Client: The target is the small subunit of a phage terminase: MSNRAPRHLSIDARKIWREIIDEYEIDDPAGLKILRVALEAYDRAQAARETIDRDGMAILDKFGQVKPHPLLAAERDNRAAFLAGLKALNLDLEPLRDRGR

The starting nanobody is: QVQLVESGGGLVQAGDSLRLSCAASGRIFDRLVIGWFRQAPGKERERVASIVTIIDNPDYADSVKGRFTISRDNAKRTLYLQMNTLKPEDTAVYYCAAPKKRGSYYWGQGTQVTVSS

Predicted starting complex, target first:
């Protein structure tokens, strides 16, 4: 499996991919797959955020009723998936390791 | 040759505010996650606040939610911790930290915060 940034990622996500690969020395197939999935979620969350920024937090439905923007849930879920990917790669801040060993 | 340098600690009264700074050298400021830990005498070091930098996503320990705010100044490459409504139980050495590799961290030297009654 190549450690090059997948071509379907956004320009921003491909830059992040290269930085993460270089800085954290990820070269195992499982780690690369976790990173790919995390950055796909990053792209979806960013695209949802951009659309919400243009449309506003609430929209009118087909009956003229004010409803929350449907992409709010997509942004939330994809942001959570991105954060879960960082955790799975041990790239988040956690309490001190092996305390009490 | 410290790569993270904390400052802004001191002695304050309960109810006061204090802002800590962490100057991050080189590429440490650009890490995916950066944040603050603290260690009180006789206690284990605990995470206080962190931020996932590329999405500007802060997270806080329950004990400081609503009182502390993490932020960054990208031009100055500096991480901040604004501590409001300080309590004696906030007394600790405060450290900034960033992931170094998977499962290891850069640490600063720490700055002492003492909150008297």
């Amino acid at each position: 499996m190549s450690n090059r940034a997948p071509r379907h990622l956004s320009i921003d996500a491909r830059k992040i991919w290269r930085e993460i690969i270089d800085e954290y020395e990820i070269d195992d197939p499982a780690g690369l797959k976790i990173l790919r999935v995390a950055l796909e979620a990053y792209d979806r969350a960013q695209a949802a955020r951009e659309t919400i920024d243009r449309d506003g937090m609430a929209i009118l439905d087909k009956f003229g009723q004010v409803k929350p923007h449907p992409l709010l849930a997509a942004e939330r879920d994809n942001r959570a998936a991105f954060l879960a990917g960082l955790k799975a790669l041990n790239l988040d801040l956690e309490p001190l390791r092996d305390r009490g060993r | 040759q410290v790569q993270l340098v904390e400052s802004g600690g001191g002695l304050v009264q309960a109810g006061d505010s204090l802002r800590l700074s962490c100057a991050a050298s080189g590429r440490i400021f650009d890490r995916l996650v950066i944040g603050w830990f603290r260690q009180a005498p006789g206690k284990e070091r605990e995470r206080v606040a962190s931020i996932v930098t590329i999405i500007d996503n802060p997270d806080y320990a329950d004990s400081v939610k609503g009182r502390f705010t993490i932020s960054r100044d990208n031009a100055k490459r500096t991480l901040y911790l604004q501590m409001n409504t300080l309590k004696p139980e906030d007394t600790a050495v405060y450290y900034c930290a960033a992931p170094k590799k998977r499962g290891s961290y850069y640490w600063g030297q720490g700055t002492q915060v003492t909150v008297s009654s």

How does it sit?

Consultant: It lies across several target helices and the loop after them. Numbering each chain sequentially, the binder's L32, V52, I54 and I55 cover a hydrophobic patch that includes the target's I16, F82, L83 and L86. Binder R27 and R31 pair with the target's E23, K101 with E25, and R102 with D28. Binder V33, F37, R47, S50, P99 and Y105 surround the target loop's L93. All structures and binding outcomes here are computed, not measured.

Client: The first step is I54V with G103N. Would you keep that variant or drop it?

Consultant: Either way; predicted binding doesn't shift, so the starting design stays the parent, meaning the best so far. In CDR2, the smaller valine still reaches the target's I16 and F82. In CDR3, glycine only grazes the target's N90, and asparagine finds no lasting contact.

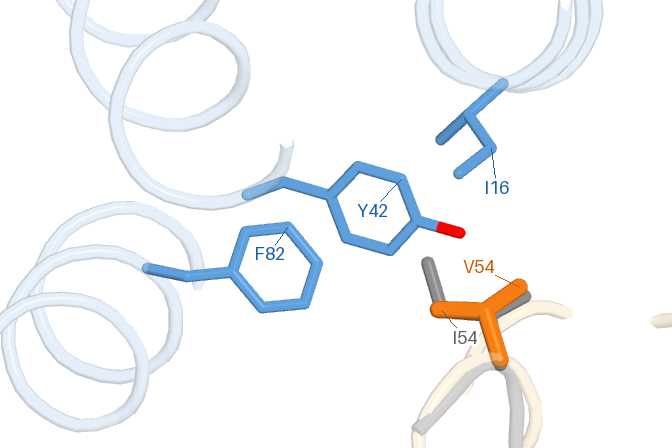
I54V beside target I16, Y42 and F82, with the old side chain gray, the new one orange and target residues blue. In every panel, a dashed line is a polar contact in that particular model; the description keeps to bonds found in a majority of the models.

Client: Suppose someone swaps in L32V and S50R. Is that an upgrade?

Consultant: Yes, a predicted upgrade, and this becomes the parent. In CDR2, serine rests against the target's L93, whereas arginine forms a salt bridge with D92. In CDR1, valine keeps the target's L86 and trades L91 for I20. The new charge pair is a plausible cause, but the replacements arrive together.

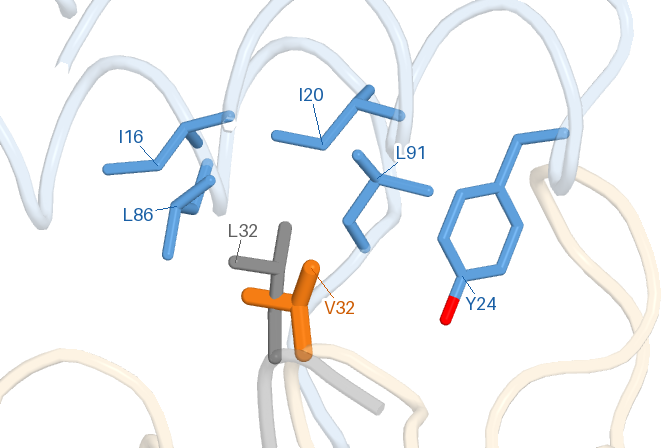
L32V among target I16, I20, Y24, L86 and L91.

Client: Would I54M be a step backward?

Consultant: No, more like standing still in the predictions, and the parent stays. Methionine keeps the target's I16 but loses F82, suggesting some latitude in which hydrophobic side chain sits here.

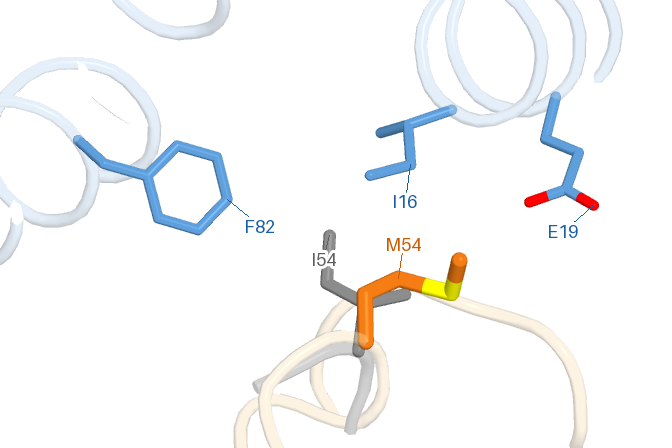
I54M with target I16, E19 and F82.

Client: True or false: D30K with R50Y would cost some binding.

Consultant: True, a great deal of predicted binding is lost, so both are discarded. Tyrosine lies against the target's L93 but cannot replace arginine's salt bridge to D92. Binder position 30 makes no stable contact with either side chain, so the lost bridge is the likelier cause.

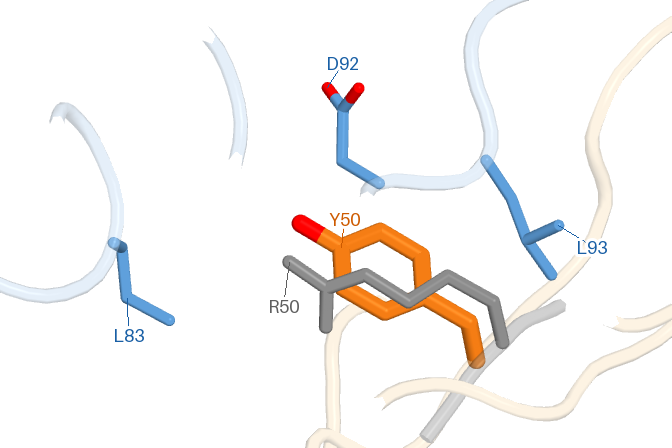
R50Y near target L83, D92 and L93.

Client: Explain how P99R changes binding.

Consultant: It severely erodes predicted binding and is dropped. This CDR3 proline sits against the target's L91 and L93. With arginine, the binder has no reliable modelled position, so there are no new contacts to read. A long, charged side chain probably suits those leucines poorly.

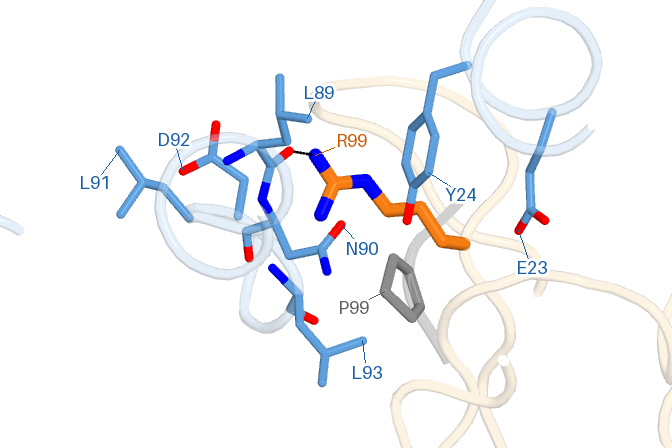
P99R with target Y24, L91, L93 and nearby residues.

Client: Would you keep V32M or drop it?

Consultant: Either way; computed binding holds level, and the parent keeps valine. Methionine retains the target's I20 and L86 and also reaches F82, but the extra reach brings no evident gain.

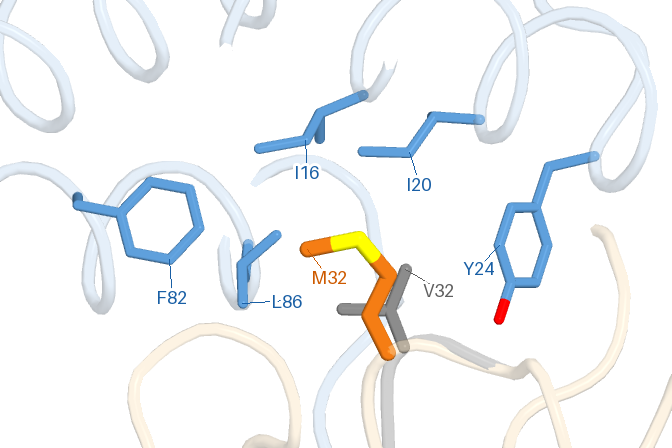
V32M among target I20, F82, L86 and their neighbours.

Client: Suppose P99L goes in. Is that an upgrade?

Consultant: Yes, a predicted upgrade, and it is carried forward. Proline touches the target's L91 and L93; leucine keeps L91 and reaches Y24 instead of L93. An uncharged, branched side chain seems to fit between that ring and the loop. Elsewhere, binder R47 gains a salt bridge with the target's D92, and binder V32 shifts from L86 to Y24.

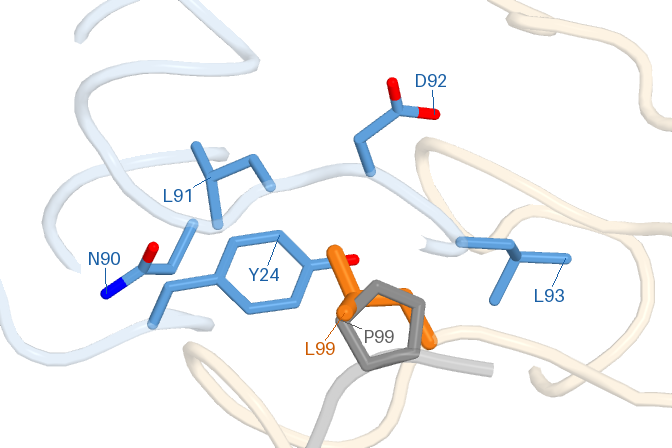
P99L with target Y24, L91, D92 and L93.

Client: Would V32L with G103N be a step backward?

Consultant: No, a step forward by prediction, giving a new parent. Valine packs against the target's Y24 and hydrogen-bonds to it through the binder's backbone. The restored leucine keeps that and adds I20, L86 and L91, apparently filling the hydrophobic patch better. Asparagine preserves glycine's backbone hydrogen bond with the target's N90 and also leans against that residue. This step cannot divide the credit.

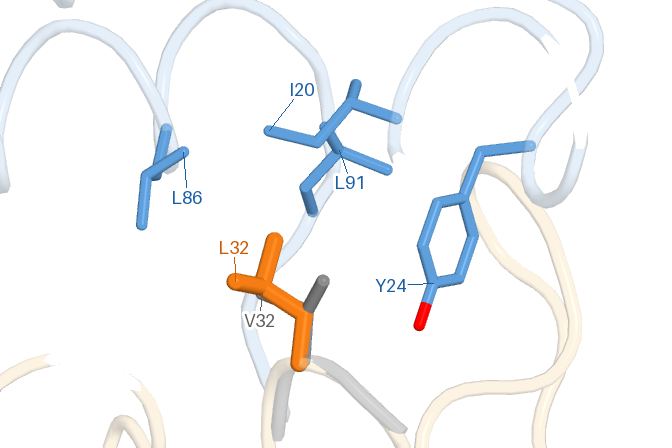
V32L among target I20, Y24, L86 and L91.

Client: True or false: Y105F would cost some binding.

Consultant: False; predicted binding is retained, though the parent is unchanged. This CDR3 tyrosine hydrogen-bonds to the target's backbone at D92 and E94 and touches L93 and L96. Phenylalanine, lacking the hydroxyl, loses those bonds but lies along L93, E94 and P95. Ring packing may be enough here.

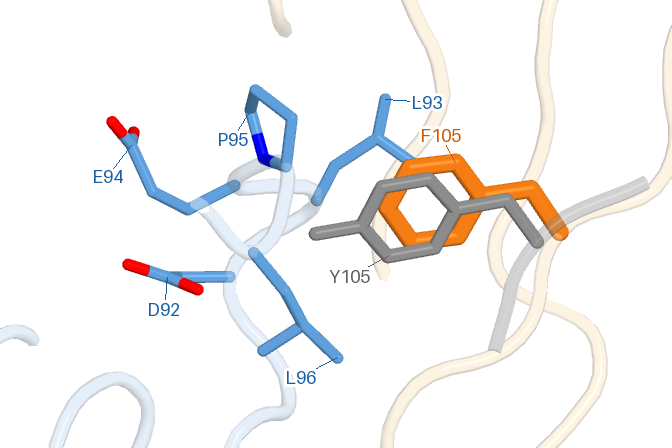
Y105F along target D92, L93, E94, P95 and L96.

Client: How do R31M and Y105Q together change binding?

Consultant: They erode predicted binding, and neither is kept. In CDR1, arginine's salt bridge to the target's E23 and its hydrogen bonds with E23 and Y24 vanish, and methionine offers nothing lasting. Glutamine keeps the target's L93 and the E94 backbone bond but loses D92 and L96. Binder K101 also lets go of target E25, so the blame could be shared.

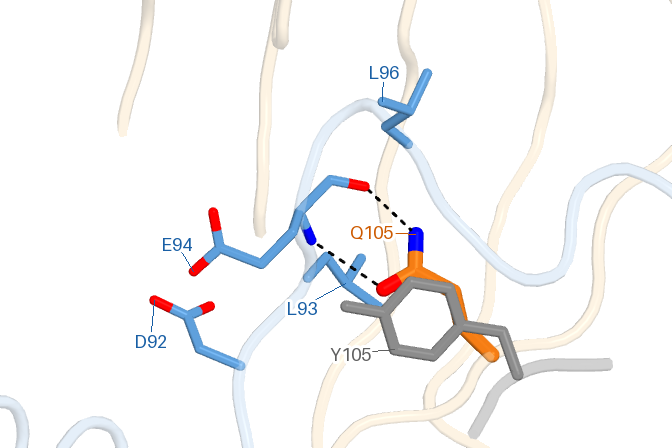
Y105Q beside target D92, L93, E94 and L96.

Client: Would you keep I34F or drop it?

Consultant: Drop it; predicted binding suffers. Both side chains merely brush the target's L93, so direct contacts don't explain this. The bulkier ring may disturb the binder's own packing, since its R31 loses a hydrogen bond to the target's Y24.

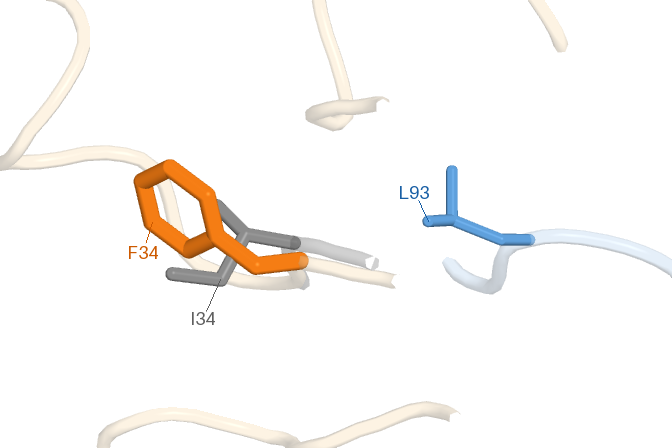
I34F near target L93.

Client: Suppose someone swaps in R102K and S104T. An upgrade?

Consultant: No, a large predicted downgrade, so the parent stands. The CDR3 arginine pairs with the target's D28, hydrogen-bonds to the L89 backbone and lies against I26, L89 and L91. Lysine touches only I26 and N90. Binder position 104 has no persistent contact either way, which points to the loss of arginine's broad guanidinium group, able to bond in several directions.

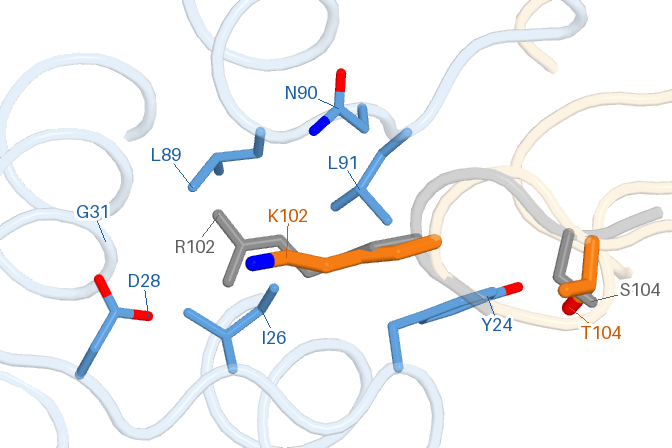
R102K and S104T with target I26, D28, L89, N90 and L91.

Client: Would L32V with I54V be a step backward?

Consultant: Yes, predicted binding worsens sharply, and both are set aside. V32 holds the target's Y24 but gives up I20, L86 and L91, while V54 keeps I16 and F82. That makes position 32 the main suspect, although L32V was part of a gain in an earlier parent. Its cost may depend on its surroundings, including a second shortened side chain on the same patch.

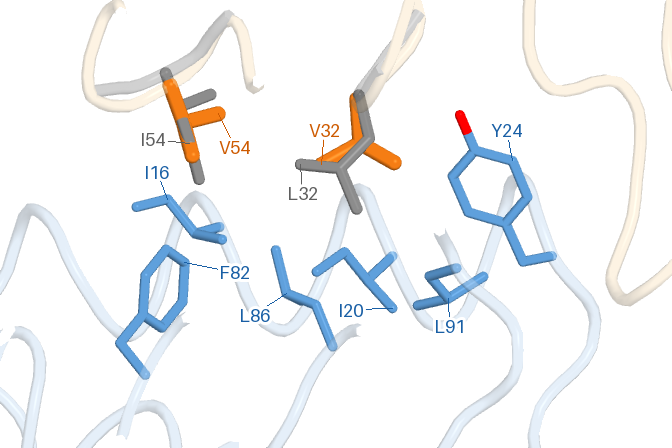
L32V and I54V against target I16, I20, Y24, F82, L86 and L91.

Client: True or false: R27F with R31L would cost some binding.

Consultant: True, predicted binding is lost, and the parent keeps both arginines. Each forms a salt bridge with the target's E23, and neither hydrophobic replacement settles against the target. Binder K101 switches from E25 to E23, apparently without making up the loss. This acidic spot seems to need positive partners.

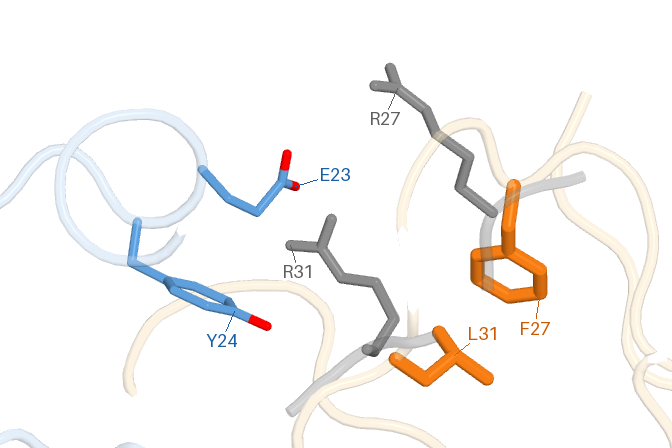
R31L and R27F near target E23 and Y24.

Client: What do L32V and K101R do to binding?

Consultant: They erode it in the predictions and are dropped. Arginine preserves lysine's salt bridge with the target's E25 and adds a hydrogen bond to the E23 backbone. Valine again gives up the target's I20, L86 and L91, and binder N103 loses its backbone bond with N90. Thinner packing is the likelier cause, though neither replacement is tested alone.

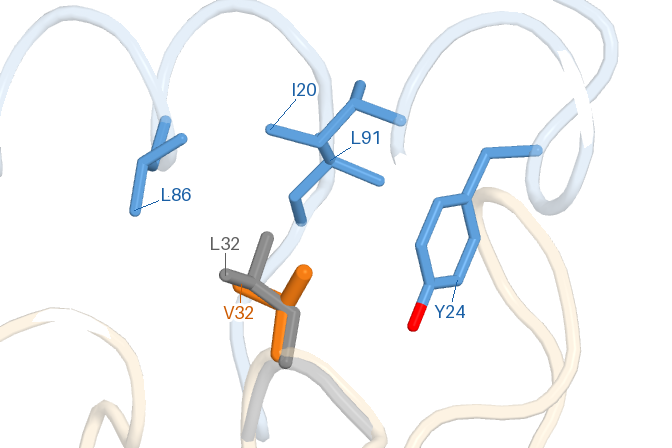
L32V with target I20, Y24, L86 and L91.

Client: Would you keep I55S with L99F, or drop them?

Consultant: Drop them; predicted binding suffers badly. The CDR2 isoleucine covers the target's Y42, R79, F82 and L83, whereas small, polar serine only skims L83. Phenylalanine keeps the target's Y24 but trades L91 for L89 and N90, and the whole binder shifts. Lost packing, an oversized ring or both could be responsible.

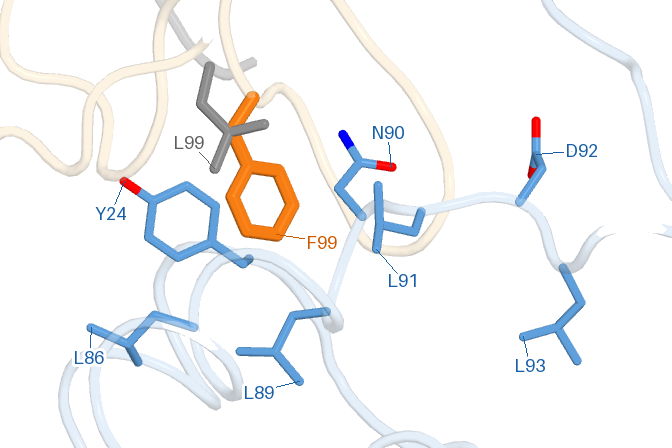
L99F with target Y24, L89, N90, L91 and surrounding residues.

Client: Which design comes out best?

Consultant: The one carrying S50R, P99L and G103N, with L32 restored. It is predicted to bind far better than the start, with a confidently modelled interface: QVQLVESGGGLVQAGDSLRLSCAASGRIFDRLVIGWFRQAPGKERERVARIVTIIDNPDYADSVKGRFTISRDNAKRTLYLQMNTLKPEDTAVYYCAALKKRNSYYWGQGTQVTVSS

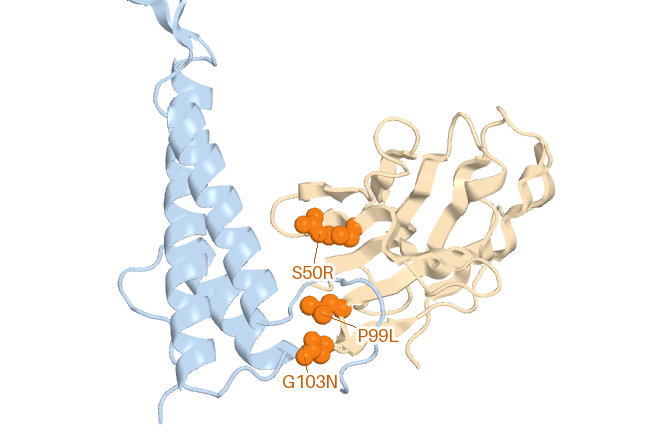
The final complex, target pale blue and binder pale orange, with side chains that differ from the start as orange spheres.

Client: So what does this target want from a binder?

Consultant: The predictions favor a well-filled hydrophobic centre bordered by positive charges. Binder leucines at 32 and 99 suit the target's Y24 and L91, with L32 also reaching I20 and L86. I54 and I55 cover the patch around the target's F82, and 54 tolerates methionine. At binder position 105, tyrosine or phenylalanine serves along the target's L93. N103 rests against the target's N90, though its own benefit is unproven.

For charge, they favor binder arginines at 27 and 31 facing E23, at 50 facing D92 and at 102 facing D28, plus a basic residue at 101 for E25. Avoid arginine at 99 and phenylalanine at 34, each unfavorable alone. On evidence from paired replacements, also avoid removing those arginines, even for lysine at 102, shrinking 32 or 55 in the final design, or putting a large ring at 99.